The target is a PemK domain protein from Bacillus.

Target sequence: MSNHSKGDIWMYHDPDSGKRRPGIIVGYSGPNEFDVTIAKLSSQPPRTKFDLVLENWKEIELIKPSIVRTNKLYTINANRLIFKVGKIEGEQLKWITDSVVNYIIGESH

Starting nanobody, numbered sequentially along the chain: QVQLQESGGGLVQAGGSLRLSCAASERTISDYAVGWFRQGPGKEREFAAAITQNVGSTYYADSVKGRFTISRDNDKNTVYLQMNSLKPDDTAVYYCAANKPRRLRDLYRPGGYGYWGQGTQVTVSS

In silico complex, binder last:
Amino acid sequence: MSNHSKGDIWMYHDPDSGKRRPGIIVGYSGPNEFDVTIAKLSSQPPRTKFDLVLENWKEIELIKPSIVRTNKLYTINANRLIFKVGKIEGEQLKWITDSVVNYIIGESH
Amino acid sequence: QVQLQESGGGLVQAGGSLRLSCAASERTISDYAVGWFRQGPGKEREFAAAITQNVGSTYYADSVKGRFTISRDNDKNTVYLQMNSLKPDDTAVYYCAANKPRRLRDLYRPGGYGYWGQGTQVTVSS
Repeated sequence: MSNHSKGDIWMYHDPDSGKRRPGIIVGYSGPNEFDVTIAKLSSQPPRTKFDLVLENWKEIELIKPSIVRTNKLYTINANRLIFKVGKIEGEQLKWITDSVVNYIIGESH
Repeated sequence: QVQLQESGGGLVQAGGSLRLSCAASERTISDYAVGWFRQGPGKEREFAAAITQNVGSTYYADSVKGRFTISRDNDKNTVYLQMNSLKPDDTAVYYCAANKPRRLRDLYRPGGYGYWGQGTQVTVSS
């Protein structure tokens, strides 16, 4: 049912810019949902506490050192996913998803 | 700017337990990742446990997993290290440290932390 999973890194069509961009899947509601939530990747230096450095970027076949902007979340239809670049698992995925949760529940109220 | 003070060290027999405290002042401890490091006789400082800012996910060195538990009490602005089933190899000066890391590996490394306590001695007798 799902040909993508949490922790996957995909190139996707960014609906706001129309450009192809890499992102990491941080959520989806289940096998009957066609939407995924992704966090943007960037090759720029970290700017905020929510910008996390991806270790092992070469092993997951990224061209450049990259960060995850865990506060830059998009929910998109999975048909905007173009191809899988790689996958993050284990403690690094836990690290990233905790930062997403911290963004949502922290300082906002 | 965060200031850290460890306490709770002492002498204990093998198999016993101790709870270390890392009390923070000048800043709110939950805004930081906090790690416990230890330095045994003739050894380099090594990672034991960490708790992340806000959500408070916990991470452990393999050598202490299952025996040590890190926790945080936001009301007391304090991070704890509960150490159970202590072994003579756990003898060390224990330091708490704080930072706001962007890399997972910086949780595990002394160089990933910018603020340190003075240390508290734990001695486990056989």

All structures and outcomes here come from computational prediction, and none has been confirmed by experiment.

## Variant 1: positions 54 and 57

With Asn54→Trp and Ser57→Arg in the binder's CDR2, computed binding goes up, and both substitutions enter the baseline. Asn54 only grazes target Asn102, whereas the broad tryptophan ring rests against Asn102 and Gly106. Arg57 replaces a hydrogen bond to target Asp98 with a salt bridge and lies along target Lys94, despite their like charges. Either substitution could account for the gain, which comes even as binder Thr52, Thr58 and Tyr59 lose contacts.

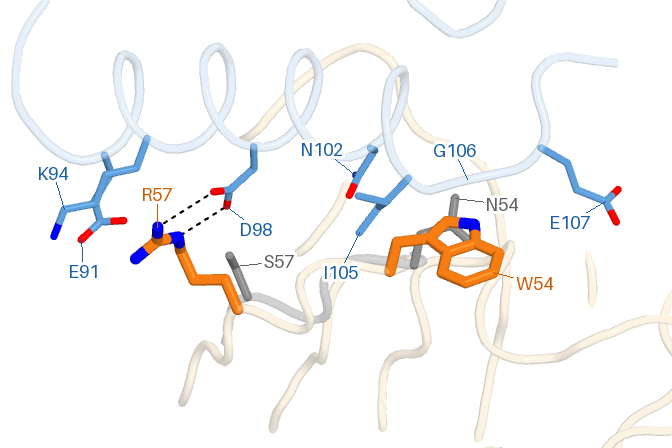
Asn54→Trp and Ser57→Arg near target Lys94, Asp98, Asn102 and Gly106, with old side chains gray, new ones orange and target residues blue. Here and below, any dashes link polar atoms that lie close in one sampled model; some don't hold up in repeat predictions, and the text doesn't count them.

## Variant 2: position 103

Arg103→Glu in CDR3 lowers predicted affinity. Both side chains lie against target Val53, but arginine forms a salt bridge with target Glu55, while glutamate brings a negative charge close to it. Turning attraction into repulsion probably explains the loss.

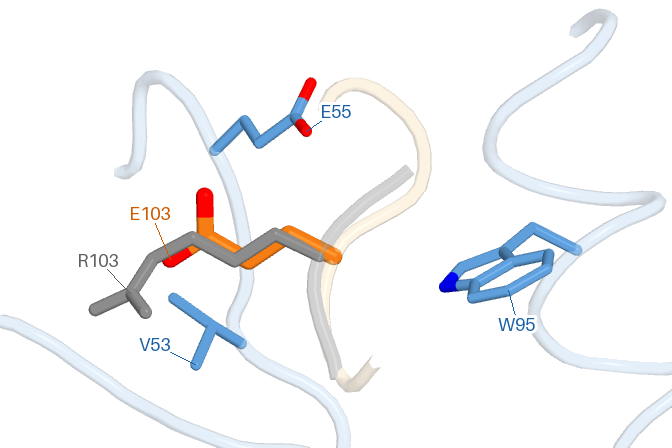
Arg103→Glu with target Val53 and Glu55.

## Variant 3: positions 103 and 104

The binder takes Arg103→Ile and Leu104→Ile together, and the modelled interface deteriorates sharply. No reliable binding pose emerges. In the baseline, Arg103 pairs with target Glu55 and Leu104 sits against target Glu91 and Trp95. Losing the charge could matter, as could crowding the loop with two β-branched side chains.

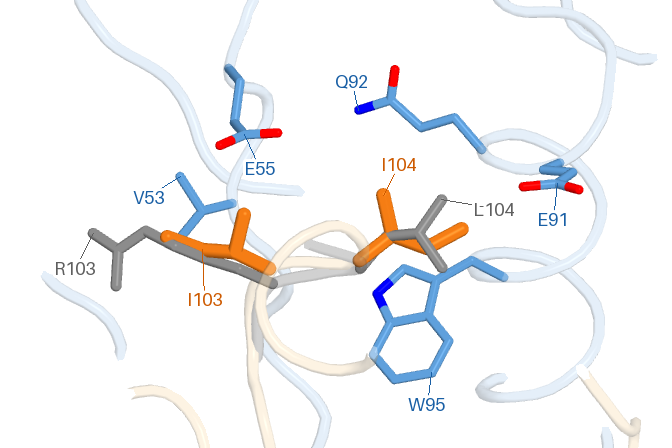
Arg103→Ile and Leu104→Ile with target Val53, Glu55, Glu91 and Trp95.

## Variant 4: positions 104 and 105

Leu104→Asn with Arg105→Lys sends computed binding far down, again leaving the pose uncertain. Lysine retains the charge with which Arg105 pairs with target Glu55, so the likelier cause is a small polar amide replacing leucine against target Trp95, although neither substitution is tested alone.

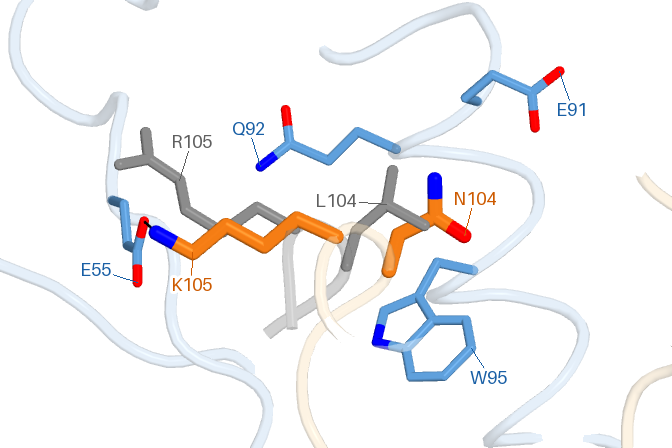
Leu104→Asn and Arg105→Lys with target Glu55, Glu91 and Trp95.

## Variant 5: position 105

For Arg105→Ser alone, predicted affinity is higher, and serine joins the baseline. The salt bridge to target Glu55 gives way to two hydrogen bonds with that residue, one from the binder's backbone and one from the serine hydroxyl. A short polar side chain may let the loop settle more closely than a long charged one does.

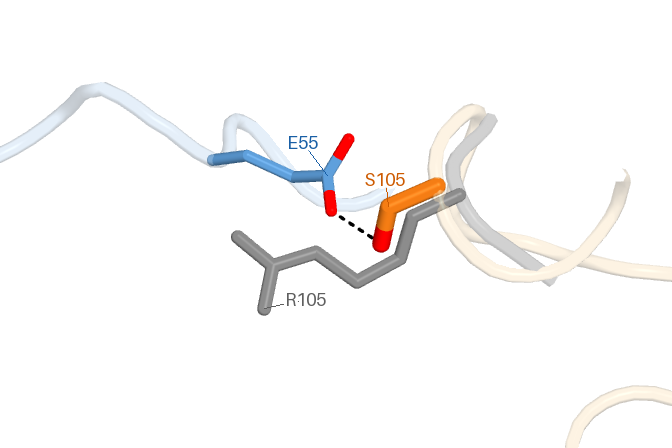
Arg105→Ser beside target Glu55.

## Variant 6: positions 102 and 105

Combining Arg102→Gly and Ser105→Gly makes the modelled interface deteriorate severely. The backbone hydrogen bonds to target Val53 and Glu55 survive. However, binder position 102 no longer reaches target Pro46 or the Thr48 backbone, and the serine hydroxyl's bond to Glu55 disappears. Two glycines may also leave CDR3 too flexible.

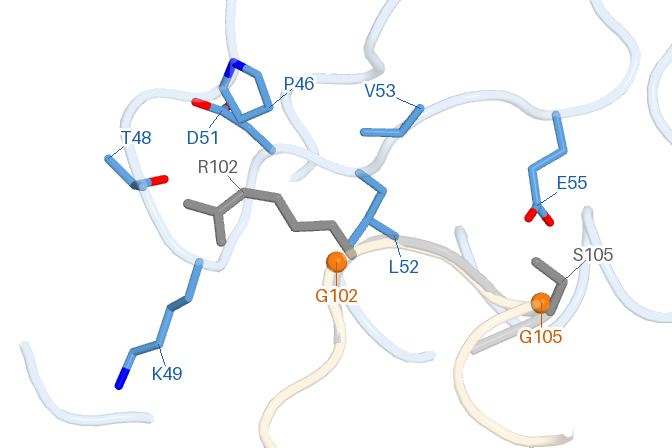
Arg102→Gly and Ser105→Gly with target Pro46, Thr48, Val53 and Glu55.

## Variant 7: positions 100 and 104

Lys100→Gln and Leu104→Phe together improve the modelled interface, and both are carried forward. Gln100 only brushes target Lys49, where Lys100 has no consistent contact. Phe104 keeps leucine's backbone hydrogen bond to target Glu55 and its packing against Glu91 and Trp95, while binder Tyr59 gains a hydrogen bond to Glu91. An aromatic ring plausibly fits Trp95 better, but the credit belongs to the pair.

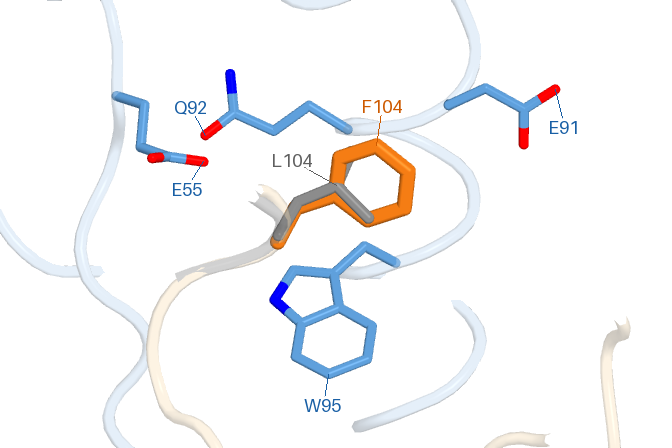
Leu104→Phe with target Glu55, Glu91 and Trp95.

## Variant 8: position 102

Arg102→Lys leaves computed binding essentially unchanged, and the baseline keeps arginine. Lysine preserves the packing against target Pro46 and the backbone pairing with target Val53. It drops the hydrogen bond to the backbone of target Thr48, which therefore seems dispensable.

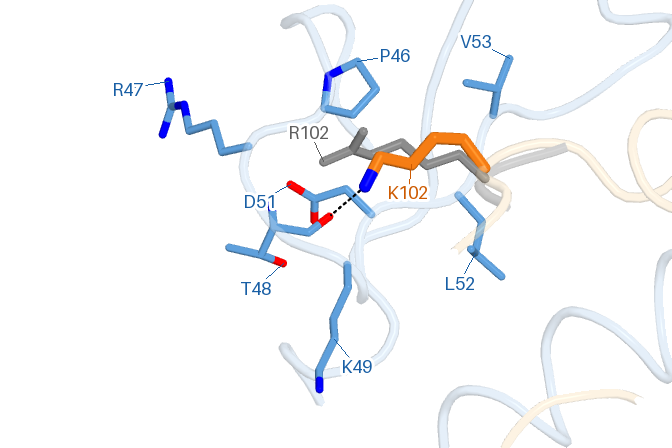
Arg102→Lys with target Pro46, Thr48 and Val53.

## Variant 9: positions 31 and 107

With Asp31→His in CDR1 and Leu107→Gln in CDR3, predicted affinity is lower. Either residue at binder position 31 scarcely reaches target Glu107. The clearer change is at target Trp95, where polar glutamine gives up most of leucine's contact and binder Pro101 also loses its packing. Binder Tyr59 loses its bond to target Glu91, and new contact between Phe104 and target Gln92 does not compensate.

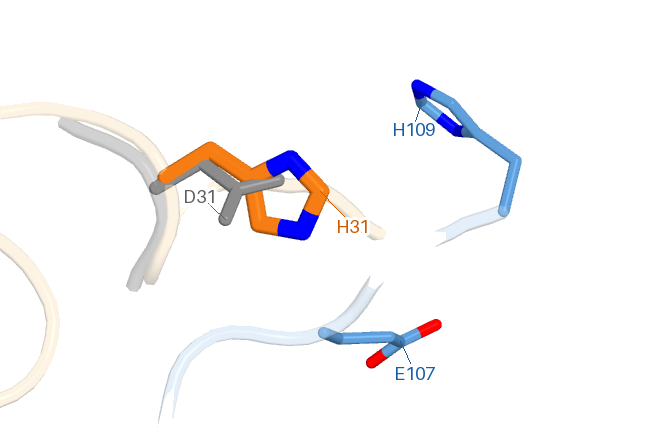
Asp31→His near target Glu107 and His109.

## Variant 10: position 57

Computed binding goes down steeply with Arg57→Lys. The salt bridge to target Asp98 remains, but the packing against target Lys94 is gone. Charge alone is evidently insufficient, and arginine's longer reach and flat guanidinium group may let it engage both residues at once.

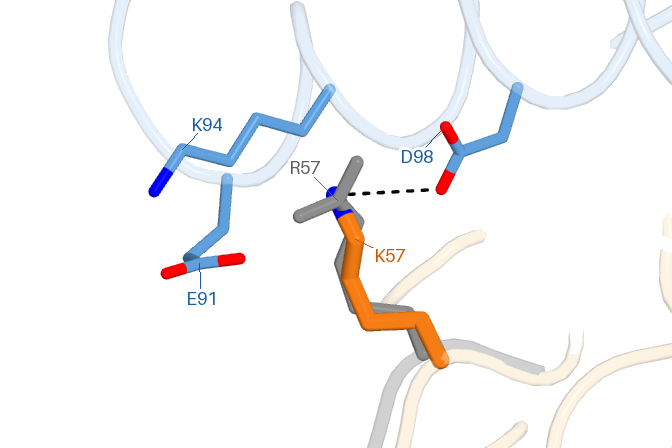
Arg57→Lys with target Glu91, Lys94 and Asp98.

## Variant 11: position 52

Thr52→Val gives a much lower predicted affinity. Although similar in shape, valine fails to keep threonine's contact with target Trp95. Binder Gln53 and Tyr59 lose their hydrogen bonds to target Asn102 and Glu91, while new packing appears at target Asn102 and Lys49. The spread of changes suggests that the threonine hydroxyl helps position CDR2.

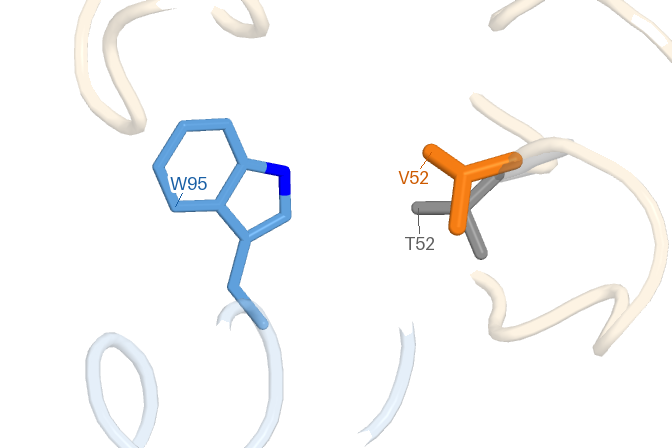
Thr52→Val beside target Trp95.

## Variant 12: positions 104 and 105

Under Phe104→Asp and Ser105→Val, the modelled interface deteriorates drastically, and no dependable pose is found. Aspartate removes the ring that lies against target Trp95 and introduces negative charge near target Glu55 and Glu91. Valine cannot make serine's side-chain hydrogen bond to Glu55. Both changes may contribute.

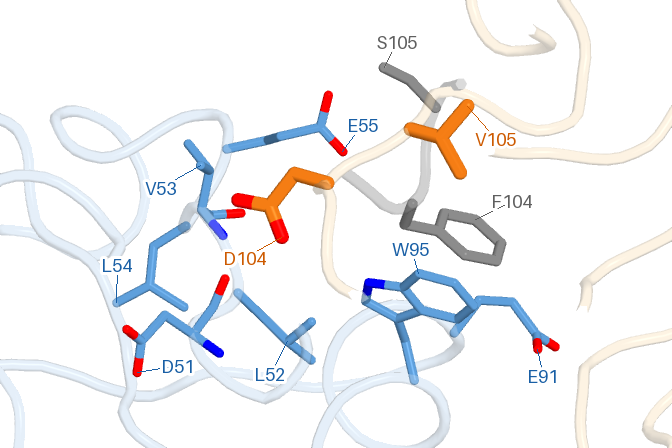
Phe104→Asp and Ser105→Val laid onto the baseline's pose, with target Glu55, Glu91 and Trp95.

## Variant 13: positions 59 and 101

Tyr59→Asn paired with Pro101→Leu takes computed binding far below the baseline. The shorter Asn59 loses the hydrogen bond to target Glu91, while Leu101 still contacts target Trp95. CDR2 also loses backbone hydrogen bonds to target Asn102 and packing against Ile105, although binder Arg102 gains a bond to the backbone of target Asp51. Removing the rigid proline may shift how the binder sits.

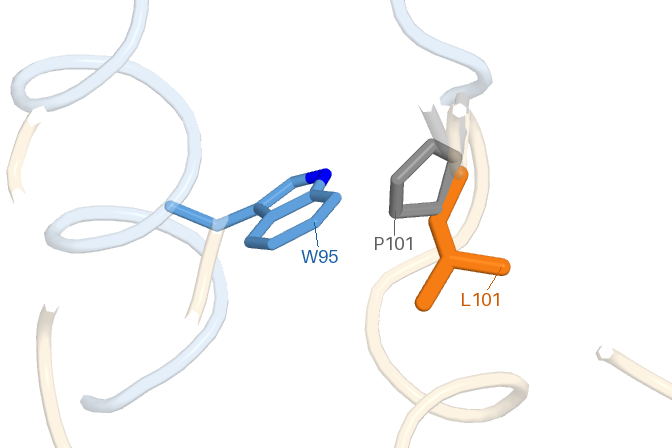
Pro101→Leu beside target Trp95.

## Variant 14: positions 31 and 104

Predicted affinity is far lower with Asp31→Glu and Phe104→Asn. Glu31 brings its negative charge near target Glu107. Asn104 still touches target Trp95 but leaves Glu91, and binder positions 104 and 105 both lose their backbone hydrogen bonds to target Glu55. As in variant 4, asparagine seems a poor anchor here, though repulsion at position 31 may add to the loss.

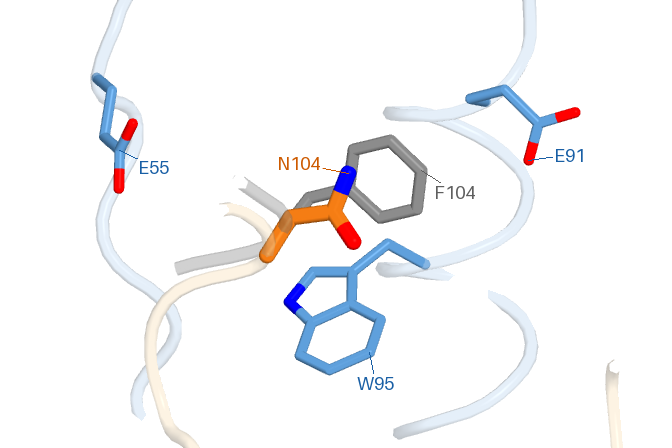
Phe104→Asn with target Glu55, Glu91 and Trp95.

## Variant 15: position 107

The modelled interface deteriorates with Leu107→Phe. Phenylalanine still lies against target Trp95, but binder Pro101 loses contact with that ring and Tyr59 loses its bond to target Glu91. Glutamine in variant 9 comes with the same two losses, suggesting that leucine's particular shape keeps these contacts aligned.

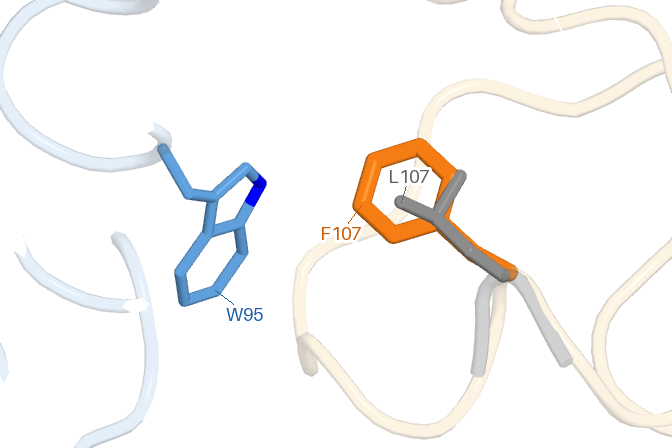
Leu107→Phe beside target Trp95.

## Variant 16: position 59

Tyr59→Arg brings computed binding down. The hydrogen bond to target Glu91 becomes a salt bridge, so the contacts do not explain the decline. One possibility is that the rigid tyrosine presents its hydrogen-bond donor more precisely than flexible arginine can.

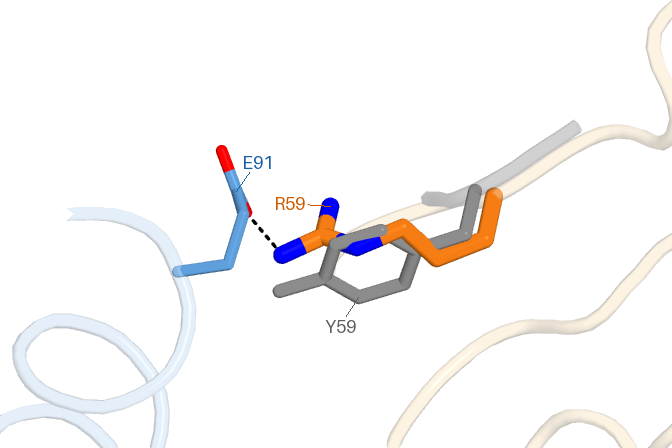
Tyr59→Arg beside target Glu91.

## Variant 17: position 102

With Arg102→Thr, predicted affinity holds about level, and arginine stays. Threonine trades contacts with target Pro46 and Thr48 for packing against target Asp51, and binder Arg103 loses touch with target Glu55. The backbone pairing with target Val53 persists. Together with variant 8, this indicates that neither length nor charge is essential here.

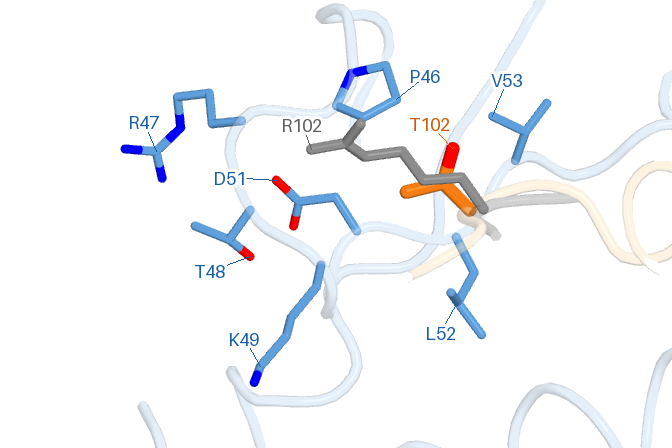
Arg102→Thr with target Pro46, Thr48, Asp51 and Val53.

## Variant 18: positions 102 and 105

Arg102→Lys plus Ser105→Asp causes a large drop in computed binding. Lys102 makes the same contacts as in variant 8, where it is neutral, so aspartate is the probable cause. It loses both of serine's hydrogen bonds to target Glu55 and sets one carboxylate beside another.

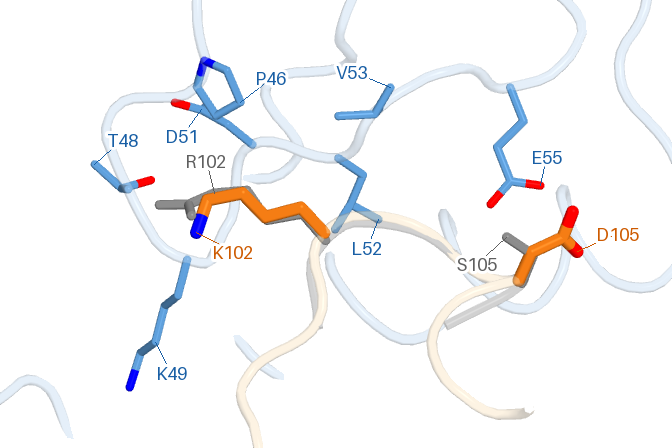
Arg102→Lys and Ser105→Asp with target Pro46, Val53 and Glu55.

## Variant 19: positions 52 and 57

For Thr52→Pro with Arg57→Lys, predicted affinity is lower. Pro52 maintains contact with target Trp95. Lys57 lies against target Lys94 and Glu91, moving its salt bridge to Glu91 and keeping a backbone hydrogen bond to Asp98. Binder Trp54 shifts from target Ile105 and Gly106 toward Leu52, Trp95 and Asp98, and binder Gln53 loses its bond to target Asn102. The decline is milder than with Lys57 alone, so this rearrangement may partly compensate.

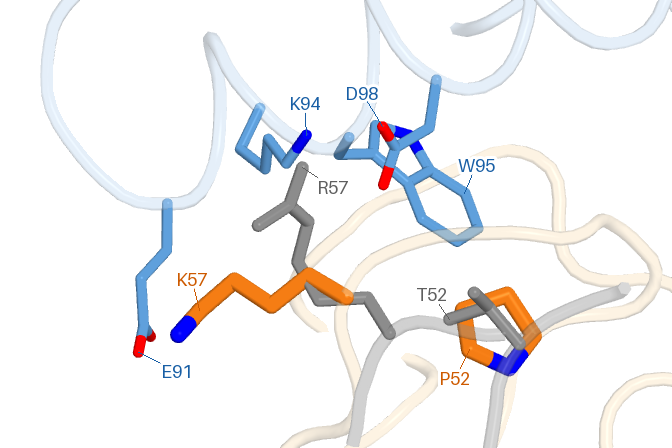
Thr52→Pro and Arg57→Lys with target Glu91, Lys94, Trp95 and Asp98.

## The resulting design

The best design is variant 7, carrying Asn54→Trp, Ser57→Arg, Lys100→Gln, Leu104→Phe and Arg105→Ser. Its interface is modelled with confidence, and its predicted affinity is far higher than that of the starting nanobody.

Final sequence: QVQLQESGGGLVQAGGSLRLSCAASERTISDYAVGWFRQGPGKEREFAAAITQWVGRTYYADSVKGRFTISRDNDKNTVYLQMNSLKPDDTAVYYCAANQPRRFSDLYRPGGYGYWGQGTQVTVSS

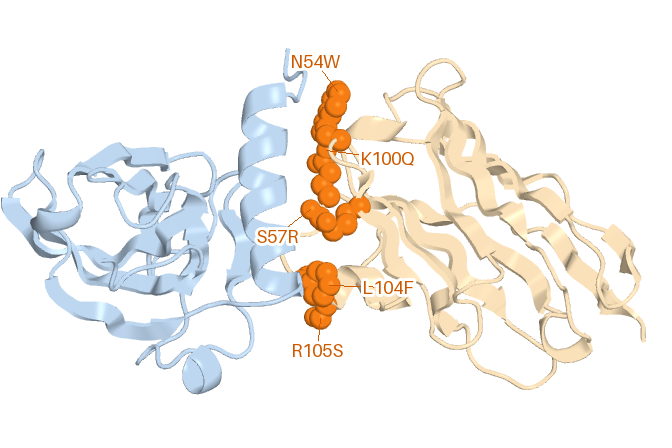
The final complex, with the target pale blue, the binder pale orange and side chains that differ from the start as orange spheres.

## What the predictions favor

The predictions favor close packing around target Trp95, supplied by binder Thr52, Pro101, Phe104 and Leu107. Position 104 appears to need a sizeable hydrophobic side chain, while threonine at 52 and leucine at 107 outperform even similar replacements.

Along the same target helix, the favored binder residues are Tyr59 bonding to Glu91, Arg57 spanning Lys94 and Asp98, and Trp54 covering Asn102 through Glu107, supported by backbone hydrogen bonds from Gln53 and Val55 to Asn102.

At target Val53 and Glu55, CDR3 relies largely on backbone hydrogen bonds. Binder position 102 accepts arginine, lysine or threonine, position 103 prefers arginine to glutamate, and position 105 does best with a small hydroxyl-bearing side chain.

The computed results argue against acidic side chains near target Glu55, small polar residues at binder position 104, paired glycines at 102 and 105, and lysine at 57. They also caution against adding salt bridges for their own sake, since serine at 105 and tyrosine at 59 both outperform a salt-bridging arginine.